This site poses a mixed chemical problem. A greasy strip of aromatic, proline and leucine side chains runs through a surface otherwise rich in glutamine, with charged groups at its edges. A binder has to cover the greasy part without stranding the polar part, and it has to match the charges. The target is a DUF2487 domain-containing protein from Bacillaceae, and the binder is a 64-residue minibinder. Nothing here has been measured: the structures and the binding outcomes alike are computed predictions.

The target chain reads: MKWVSQDIAQYIQSKEYIDTAIVPLVPVGLGDKMLQSASMSEFIGILSLGLERQFAGRALLLPSFTYLHTENRQEIEVRLKLWETGLQEEGLPHIFFVTSDQVWIQSKDVLAGTLLWLPSLPLASMDDQQKKMLVNEQVKQLSELFTAKWREEDK
The binder we start from reads: SSSSLLRLFLQFLAQYRESFEYLKDNGGDDYEVLEQFIQNFASILRVFAKMAEEERRKERRRRQ

Computed backbone of the complex, before any changes:
Amino acid sequence: MKWVSQDIAQYIQSKEYIDTAIVPLVPVGLGDKMLQSASMSEFIGILSLGLERQFAGRALLLPSFTYLHTENRQEIEVRLKLWETGLQEEGLPHIFFVTSDQVWIQSKDVLAGTLLWLPSLPLASMDDQQKKMLVNEQVKQLSELFTAKWREEDK
Amino acid sequence: SSSSLLRLFLQFLAQYRESFEYLKDNGGDDYEVLEQFIQNFASILRVFAKMAEEERRKERRRRQ
């Protein structure tokens, strides 16, 4: 399910089946970092939509958690922790953070949810077939991680 | 073309090298993150192998 009013109306009627939140983490870089951060946003957006399609009957894709690359890291972590707590209280105990921003590796232990970190791919350098092949493989790999993590958490 | 695919592959390698260096300096001994990253790298290598195979098929058909 996506974060649009039609899907949310359906989510409200199907809460017992939707137990997972997908939270994209996207930095906004300014100046000489604009192109890199825009490329990350595009890659993570396409990837998150692919994951939502794969798990539409179980997962809710949230709007991207967005921050300036110059924000205080501790303040960003506190804000993301508020999102995590709110999602858990809503009845979404399985939380997957999907990002290409490597600063989150140092923050992994602050989060109760699962961090899925992967390098951004240079989509602008690819034709449509190359994009499809790469995105499909990334969705497949991450889907296996979702399934494995669900098994661990259900124990 | 093979030249275009090789250029793309080198871009991929450059990005993953930066990520490995970051993990070395900032990831500590978190073997779960290292395992996930290595599995991700391996999955992308398989895609590039498939792309190279497709380029070889296209080249064979053009010559036939």

On the target, the greasy strip includes Trp117, Pro119, Leu121 and Pro122, with Met133 and Leu134 on a neighbouring helix. Around it sit Gln102, Gln106, Gln130, Gln138 and Gln141, plus Lys108 and Glu137. The binder lays two helices across this surface. From helix 1, its Leu8, Tyr16 and Tyr22 face the target; from helix 2, its Phe37, Val47 and Met51 do. Its Asp30, in the loop, and Glu32 both pair with the target's Lys108. This is our first current lead.

We begin on helix 1 with serine 19 to alanine. Predicted binding to the target after this mutation is unchanged, tentatively, so the lead stays. Ser19 rests against the target's Trp117, and Ala19 does the same. The serine hydroxyl has no modelled partner, which probably explains why losing it costs nothing.

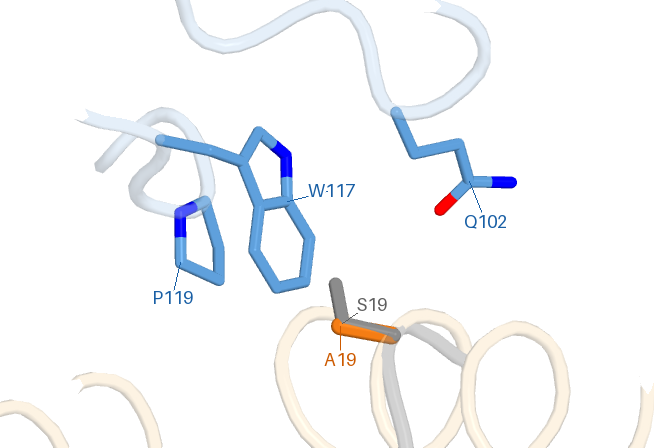
Serine 19 to alanine, old side chain gray and new one orange, beside the target's Gln102, Trp117 and Pro119 in blue. Here and below, any dashes link polar atoms that lie close in one sampled model; only those that persist from model to model count as bonds in the text.

Next, glutamate 18 to arginine. A quick pass on it seems binding-neutral, by prediction, and the lead stays. Glu18 only grazes the target's Gln102, and Arg18 finds no lasting contact. Reversing a charge at the rim appears to matter little when nothing on the target answers it.

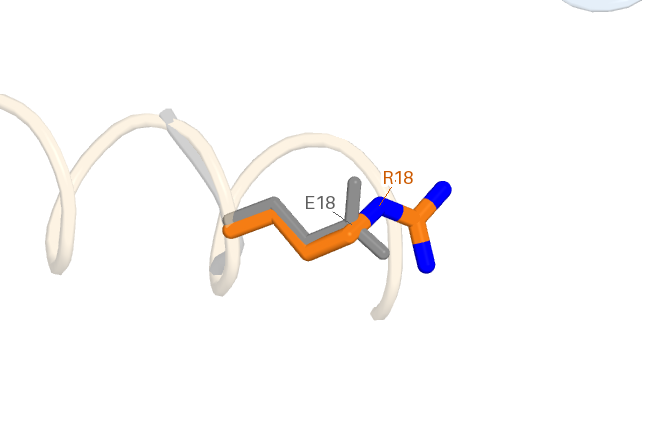
Glutamate 18 to arginine, with no target residue close enough to be drawn.

On helix 2, we try serine 43 to alanine. With it, the predicted association of this binder with the target seems to hold, and the lead stays. Both side chains pack against the target's Glu137. Again a small hydroxyl without a modelled partner goes, apparently without penalty.

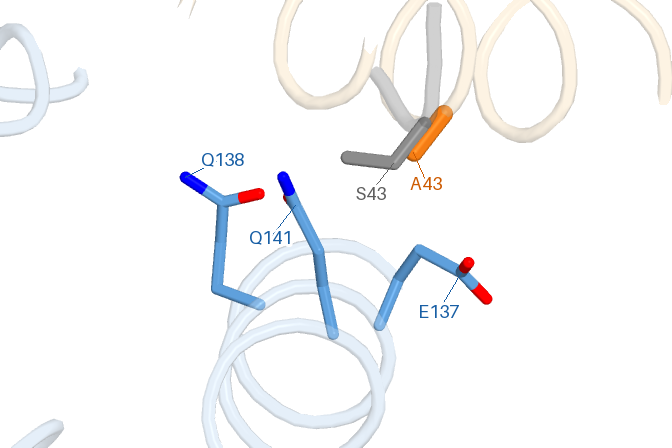
Serine 43 to alanine, near the target's Glu137, Gln138 and Gln141.

This round brings four mutations together: glutamate 18 to tyrosine, aspartate 30 to tryptophan, glutamine 39 to leucine and serine 43 to lysine. The complex with this variant is predicted to bind far less tightly than the current lead, which stays. There are gains: Tyr18 packs on the target's Gln102, and Lys43 forms a salt bridge with its Glu144. But Trp30 has no steady contact, where Asp30 had paired with the target's Lys108. Losing that opposite charge is a plausible part of the drop, though four changes at once leave the blame shared.

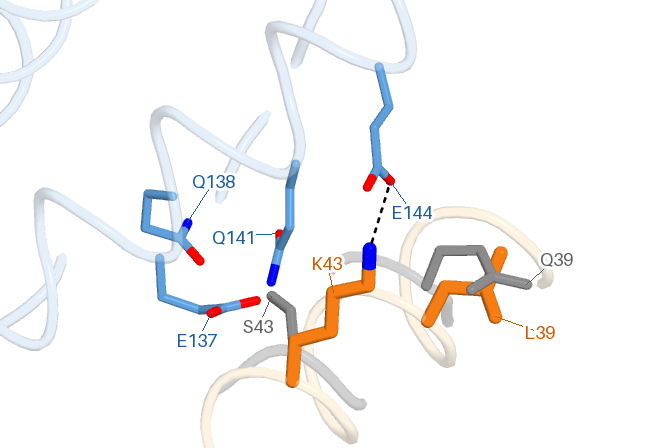
Serine 43 to lysine and glutamine 39 to leucine, near the target's Glu137, Gln138, Gln141 and Glu144.

Another set of four: serine 19 to alanine again, tyrosine 31 to arginine, glutamine 39 to glycine and isoleucine 44 to asparagine. Taken together, they may well bind the target more tightly than the current lead, by prediction, and this variant becomes the new lead. The clearest contact change is at position 44. Ile44 packed on the target's Leu134 and Gln138; Asn44 hydrogen-bonds to Gln138 instead. A polar side chain may suit that glutamine better. Positions 31 and 39 make little or no contact either way, and alanine 19 was neutral alone, but no round tests asparagine 44 by itself, so the credit stays with the set.

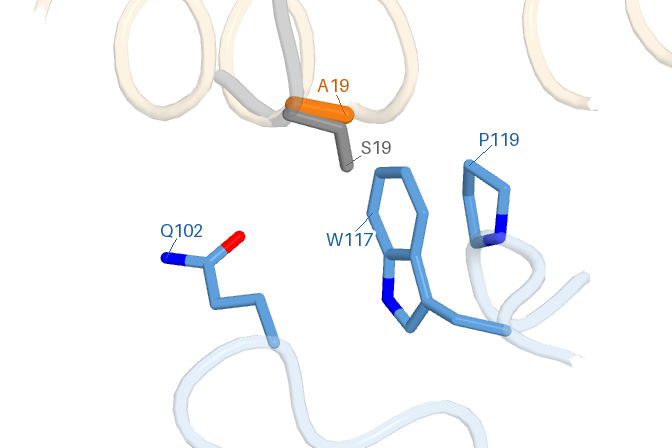
Serine 19 to alanine within the set of four, near the target's Gln102, Trp117 and Pro119.

On this new lead, tyrosine 16 to methionine. Predicted binding to the target after it is reduced, tentatively but plainly, and the lead stays. Met16 still packs on the target's Pro119, as Tyr16 did. What it lacks is an aromatic ring, and a flat ring is often a good partner for proline. Contacts also shift elsewhere: the binder's Asn40 loses its hydrogen bond to the target's Gln141.

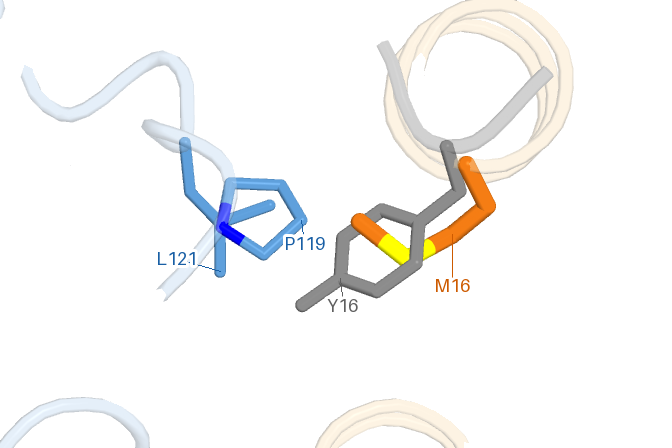
Tyrosine 16 to methionine, near the target's Pro119 and Leu121.

Now glutamine 11 to leucine, tyrosine 22 to leucine, glutamate 32 to aspartate and valine 33 to isoleucine. A quick pass on the four seems binding-neutral, by prediction, and the lead stays. Leu11 gives up a hydrogen bond to the target's Ser125 and packs on Pro122. Leu22 keeps Gln102 but loses Ile105 and a hydrogen bond to the backbone of Gln102. Asp32 drops the salt bridge to Lys108, while Ile33 adds packing on Ile105. Perhaps the greasy gains offset the polar losses; the set cannot tell us which matter.

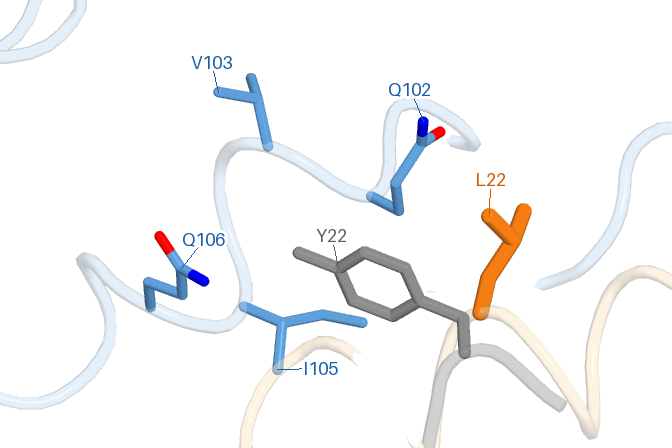
Tyrosine 22 to leucine, near the target's Gln102, Val103, Ile105 and Gln106.

Back to position 44, with asparagine 44 to serine. With it, the predicted association with the target seems to hold, and the lead stays. Ser44 keeps the hydrogen bond to the target's Gln138. That shared polar contact probably explains the tie, even though the binder's Asn40 loses hydrogen bonds nearby.

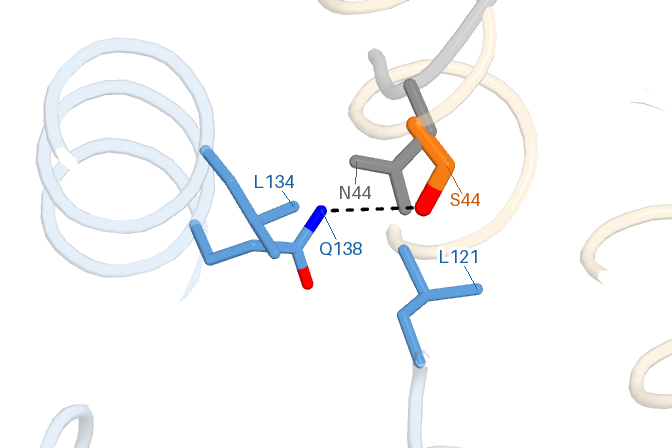
Asparagine 44 to serine, near the target's Leu121, Leu134 and Gln138.

Four more: tyrosine 16 to phenylalanine, alanine 19 to glycine, leucine 23 to isoleucine and asparagine 40 to alanine. The complex with this variant is predicted to bind far less tightly than the current lead, which stays. Phe16 and Ile23 keep their packing, on the target's Pro119 and Trp117. Gly19 merely brushes Trp117, and Ala40 loses hydrogen bonds to Gln138 and Gln141. Leaving those two glutamines unsatisfied is a likely contributor, but no single mutation can be blamed.

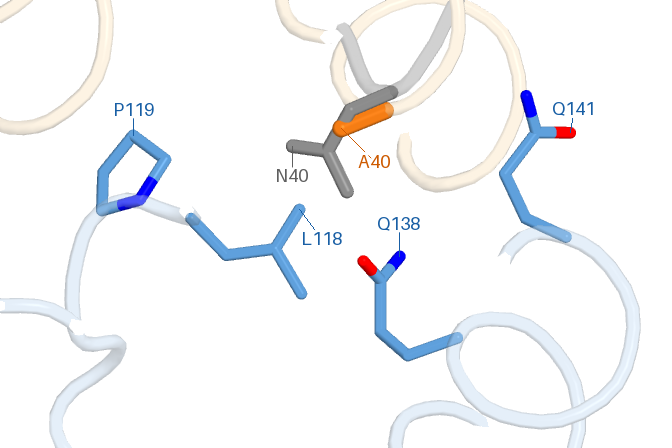
Asparagine 40 to alanine, near the target's Leu118, Pro119, Gln138 and Gln141.

One mutation this time, glutamine 15 to isoleucine. Taken alone, it may well bind the target more tightly than the current lead, by prediction, and it becomes the new lead. Gln15 has only loose contact with the target's Ser120, Leu121 and Pro122. Ile15 packs firmly on Pro122, and the binder's Gln11 now packs there too. A greasy side chain seems the better match for this proline-rich loop.

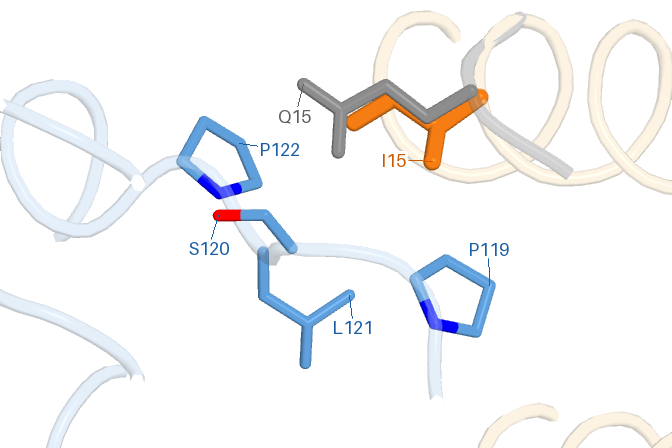
Glutamine 15 to isoleucine, near the target's Pro119, Ser120, Leu121 and Pro122.

With isoleucine 15 in place, we take glutamate 32 to methionine, phenylalanine 37 to isoleucine, asparagine 40 to threonine and lysine 50 to arginine. Predicted binding to the target after these is reduced, tentatively, and the lead stays. Met32 loses the salt bridge to the target's Lys108, and Thr40 keeps packing on Gln141 but loses its hydrogen bonds. Ile37 still covers Trp117 and Pro119, without an aromatic ring. Arg50 gains packing on Met133, evidently not enough. The lost polar pairing may weigh most, but the set does not separate the effects.

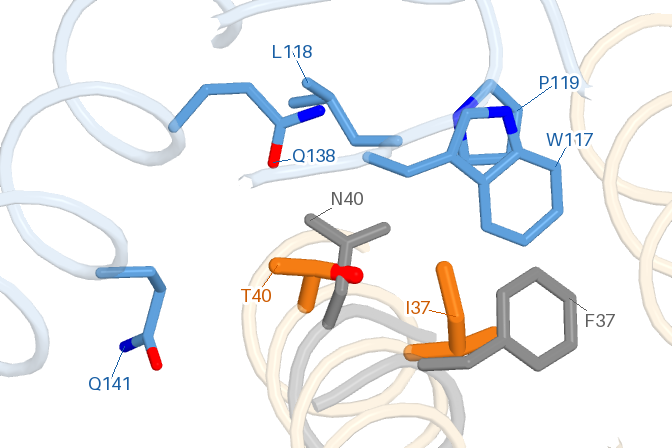
Asparagine 40 to threonine and phenylalanine 37 to isoleucine, near the target's Trp117, Leu118, Pro119, Gln138 and Gln141.

The next set is glutamate 32 to tyrosine, serine 43 to tyrosine, valine 47 to tyrosine and methionine 51 to serine. A quick pass on it seems to hurt binding, by prediction, and the lead stays. The tyrosines all find contacts: Tyr32 on the target's Lys108, Tyr43 on Lys140 and Gln141, Tyr47 on Met133, Leu134 and Glu137. Ser51 finds none, where Met51 had covered Gln130, Met133 and Leu134. Losing that greasy cover is a reasonable suspect, though not an isolated one.

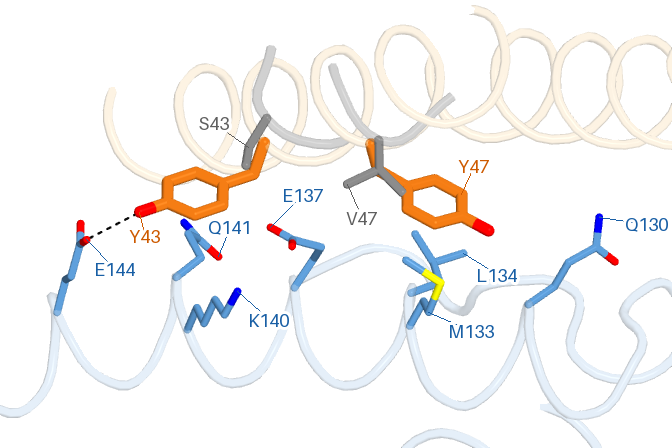
Serine 43 to tyrosine and valine 47 to tyrosine, near the target's Gln130, Met133, Leu134, Glu137, Lys140, Gln141 and Glu144.

Then alanine 19 to aspartate, serine 43 to alanine, valine 47 to alanine and glutamate 54 to isoleucine. With these, the predicted association with the target seems to deteriorate, and the lead stays. Asp19 gains a hydrogen bond to the target's Gln102 but places a charge against Trp117 and Pro119. Ala47, being smaller, loses Met133. Either could contribute; Ile54 packs on Met133 just as Glu54 did.

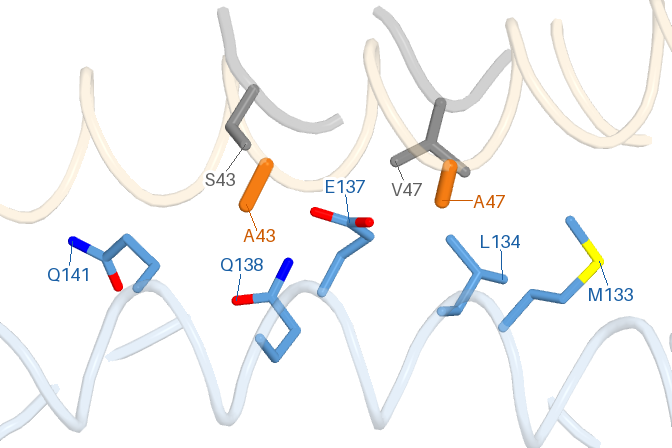
Valine 47 to alanine and serine 43 to alanine, near the target's Met133, Leu134, Glu137, Gln138 and Gln141.

Serine 43 to alanine now gets a round to itself on this lead. The complex with this variant is predicted to bind as tightly as the current lead, which stays. Ser43 here hydrogen-bonds to the target's Glu137 and Gln141; Ala43 loses both bonds and keeps the packing. Those bonds seem to be worth little.

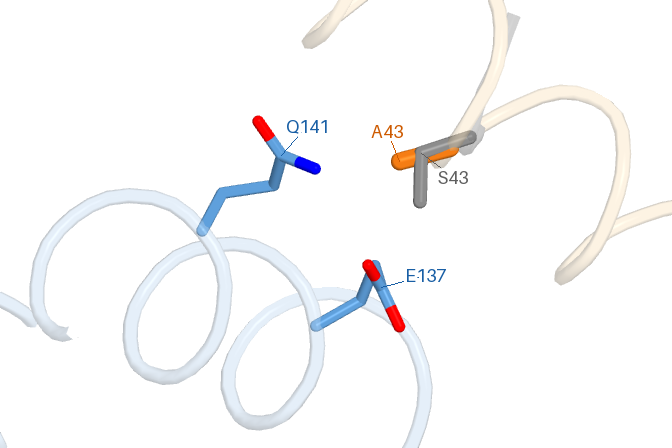
Serine 43 to alanine on the later lead, near the target's Glu137 and Gln141.

Four again: leucine 8 to asparagine, alanine 19 to methionine, asparagine 26 to glutamine and valine 33 to arginine. Together they may well bind the target less tightly than the current lead, by prediction, and the lead stays. Asn8 hydrogen-bonds to the target's Ser125 but no longer reaches Gln130. Gln26 loses the hydrogen bond to Gln106, despite having the same chemical group as asparagine on a longer chain. Arg33 sits near Lys108, like charge by like charge. Any of these might cost something, and this round alone cannot say which.

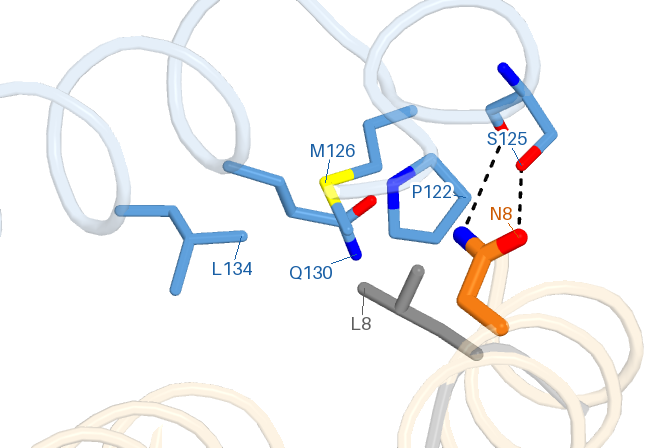
Leucine 8 to asparagine, near the target's Pro122, Ser125, Met126, Gln130 and Leu134.

So, valine 33 to arginine by itself. Predicted binding to the target after it is improved, tentatively, and it becomes the new lead. Val33 packs on the target's Lys108; Arg33 packs on Ile105 and hydrogen-bonds to the backbone of Leu115. Its length and polarity plausibly pay for the lost salt bridge between the binder's Glu32 and Lys108. It also suggests that the previous drop came from the other three mutations, or from the combination.

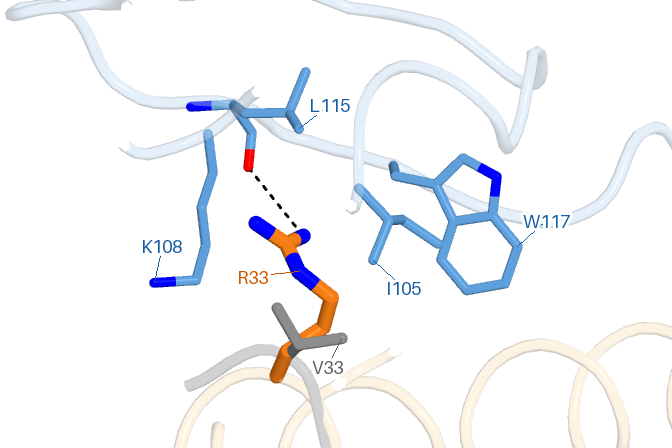
Valine 33 to arginine, near the target's Ile105, Lys108, Leu115 and Trp117.

On that lead, leucine 8 to histidine, glutamine 11 to serine, asparagine 44 to serine and phenylalanine 48 to valine. A quick pass on the set seems to hurt binding badly, by prediction, and the lead stays. His8 loses the target's Met126 and Gln130, Ser11 barely reaches Pro122, and Val48 no longer touches Leu134. Serine 44 was neutral on an earlier lead, so the smaller or more polar side chains at the other three positions are likelier culprits, jointly.

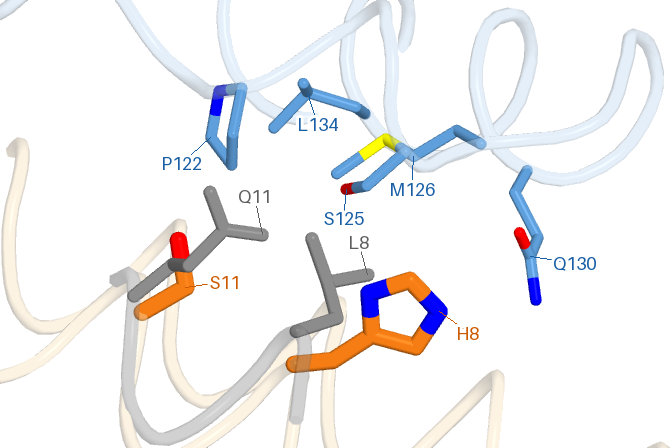
Leucine 8 to histidine and glutamine 11 to serine, near the target's Pro122, Ser125, Met126, Gln130 and Leu134.

That leaves the variant with arginine 33 as the overall best, predicted to be far better than the starting design. It carries six changes: isoleucine 15, alanine 19, arginine 31, arginine 33, glycine 39 and asparagine 44.

The final sequence reads: SSSSLLRLFLQFLAIYREAFEYLKDNGGDDRERLEQFIGNFASNLRVFAKMAEEERRKERRRRQ

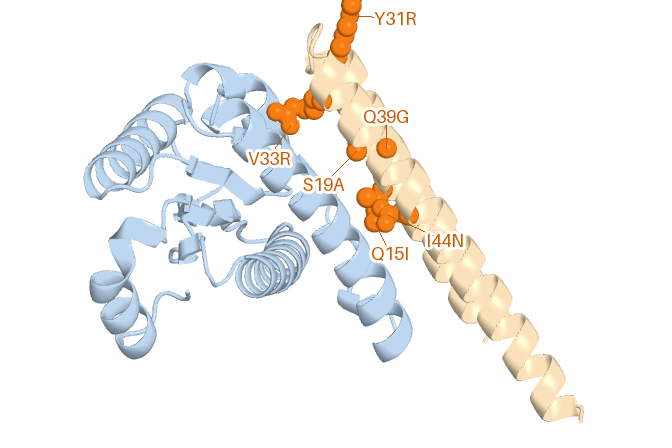
The whole final complex, target in pale blue and binder in pale orange, with the side chains that differ from the start as orange spheres.

So what does this target want? The predictions favor greasy cover along helix 1, above all isoleucine at 15 against the target's Pro122. They favor tyrosine over methionine at 16 against Pro119. Position 19, beside Trp117, accepts serine or alanine; glycine, aspartate and methionine appear only in losing sets. Leucine at 8 is the safer choice, since asparagine and histidine also appear only in losing sets.

Near Ile105 and Leu115, a long polar side chain pays: arginine 33 is a gain on its own. Keeping aspartate 30 opposite Lys108 looks prudent, while the Glu32 salt bridge seems dispensable, since the best design does without it.

On helix 2, the predictions favor a small polar residue at 44, asparagine or serine, to meet Gln138, and asparagine at 40 for the same glutamine. Phe37, Val47, Phe48 and Met51 supply the greasy cover, and replacements there came only in losing sets, so keep them, with that doubt attached. Position 43 tolerates serine or alanine, so it is a poor place to look for gains. What to avoid, then, is trading away greasy cover over Pro122, Met133 and Leu134, or leaving the glutamines without a polar partner.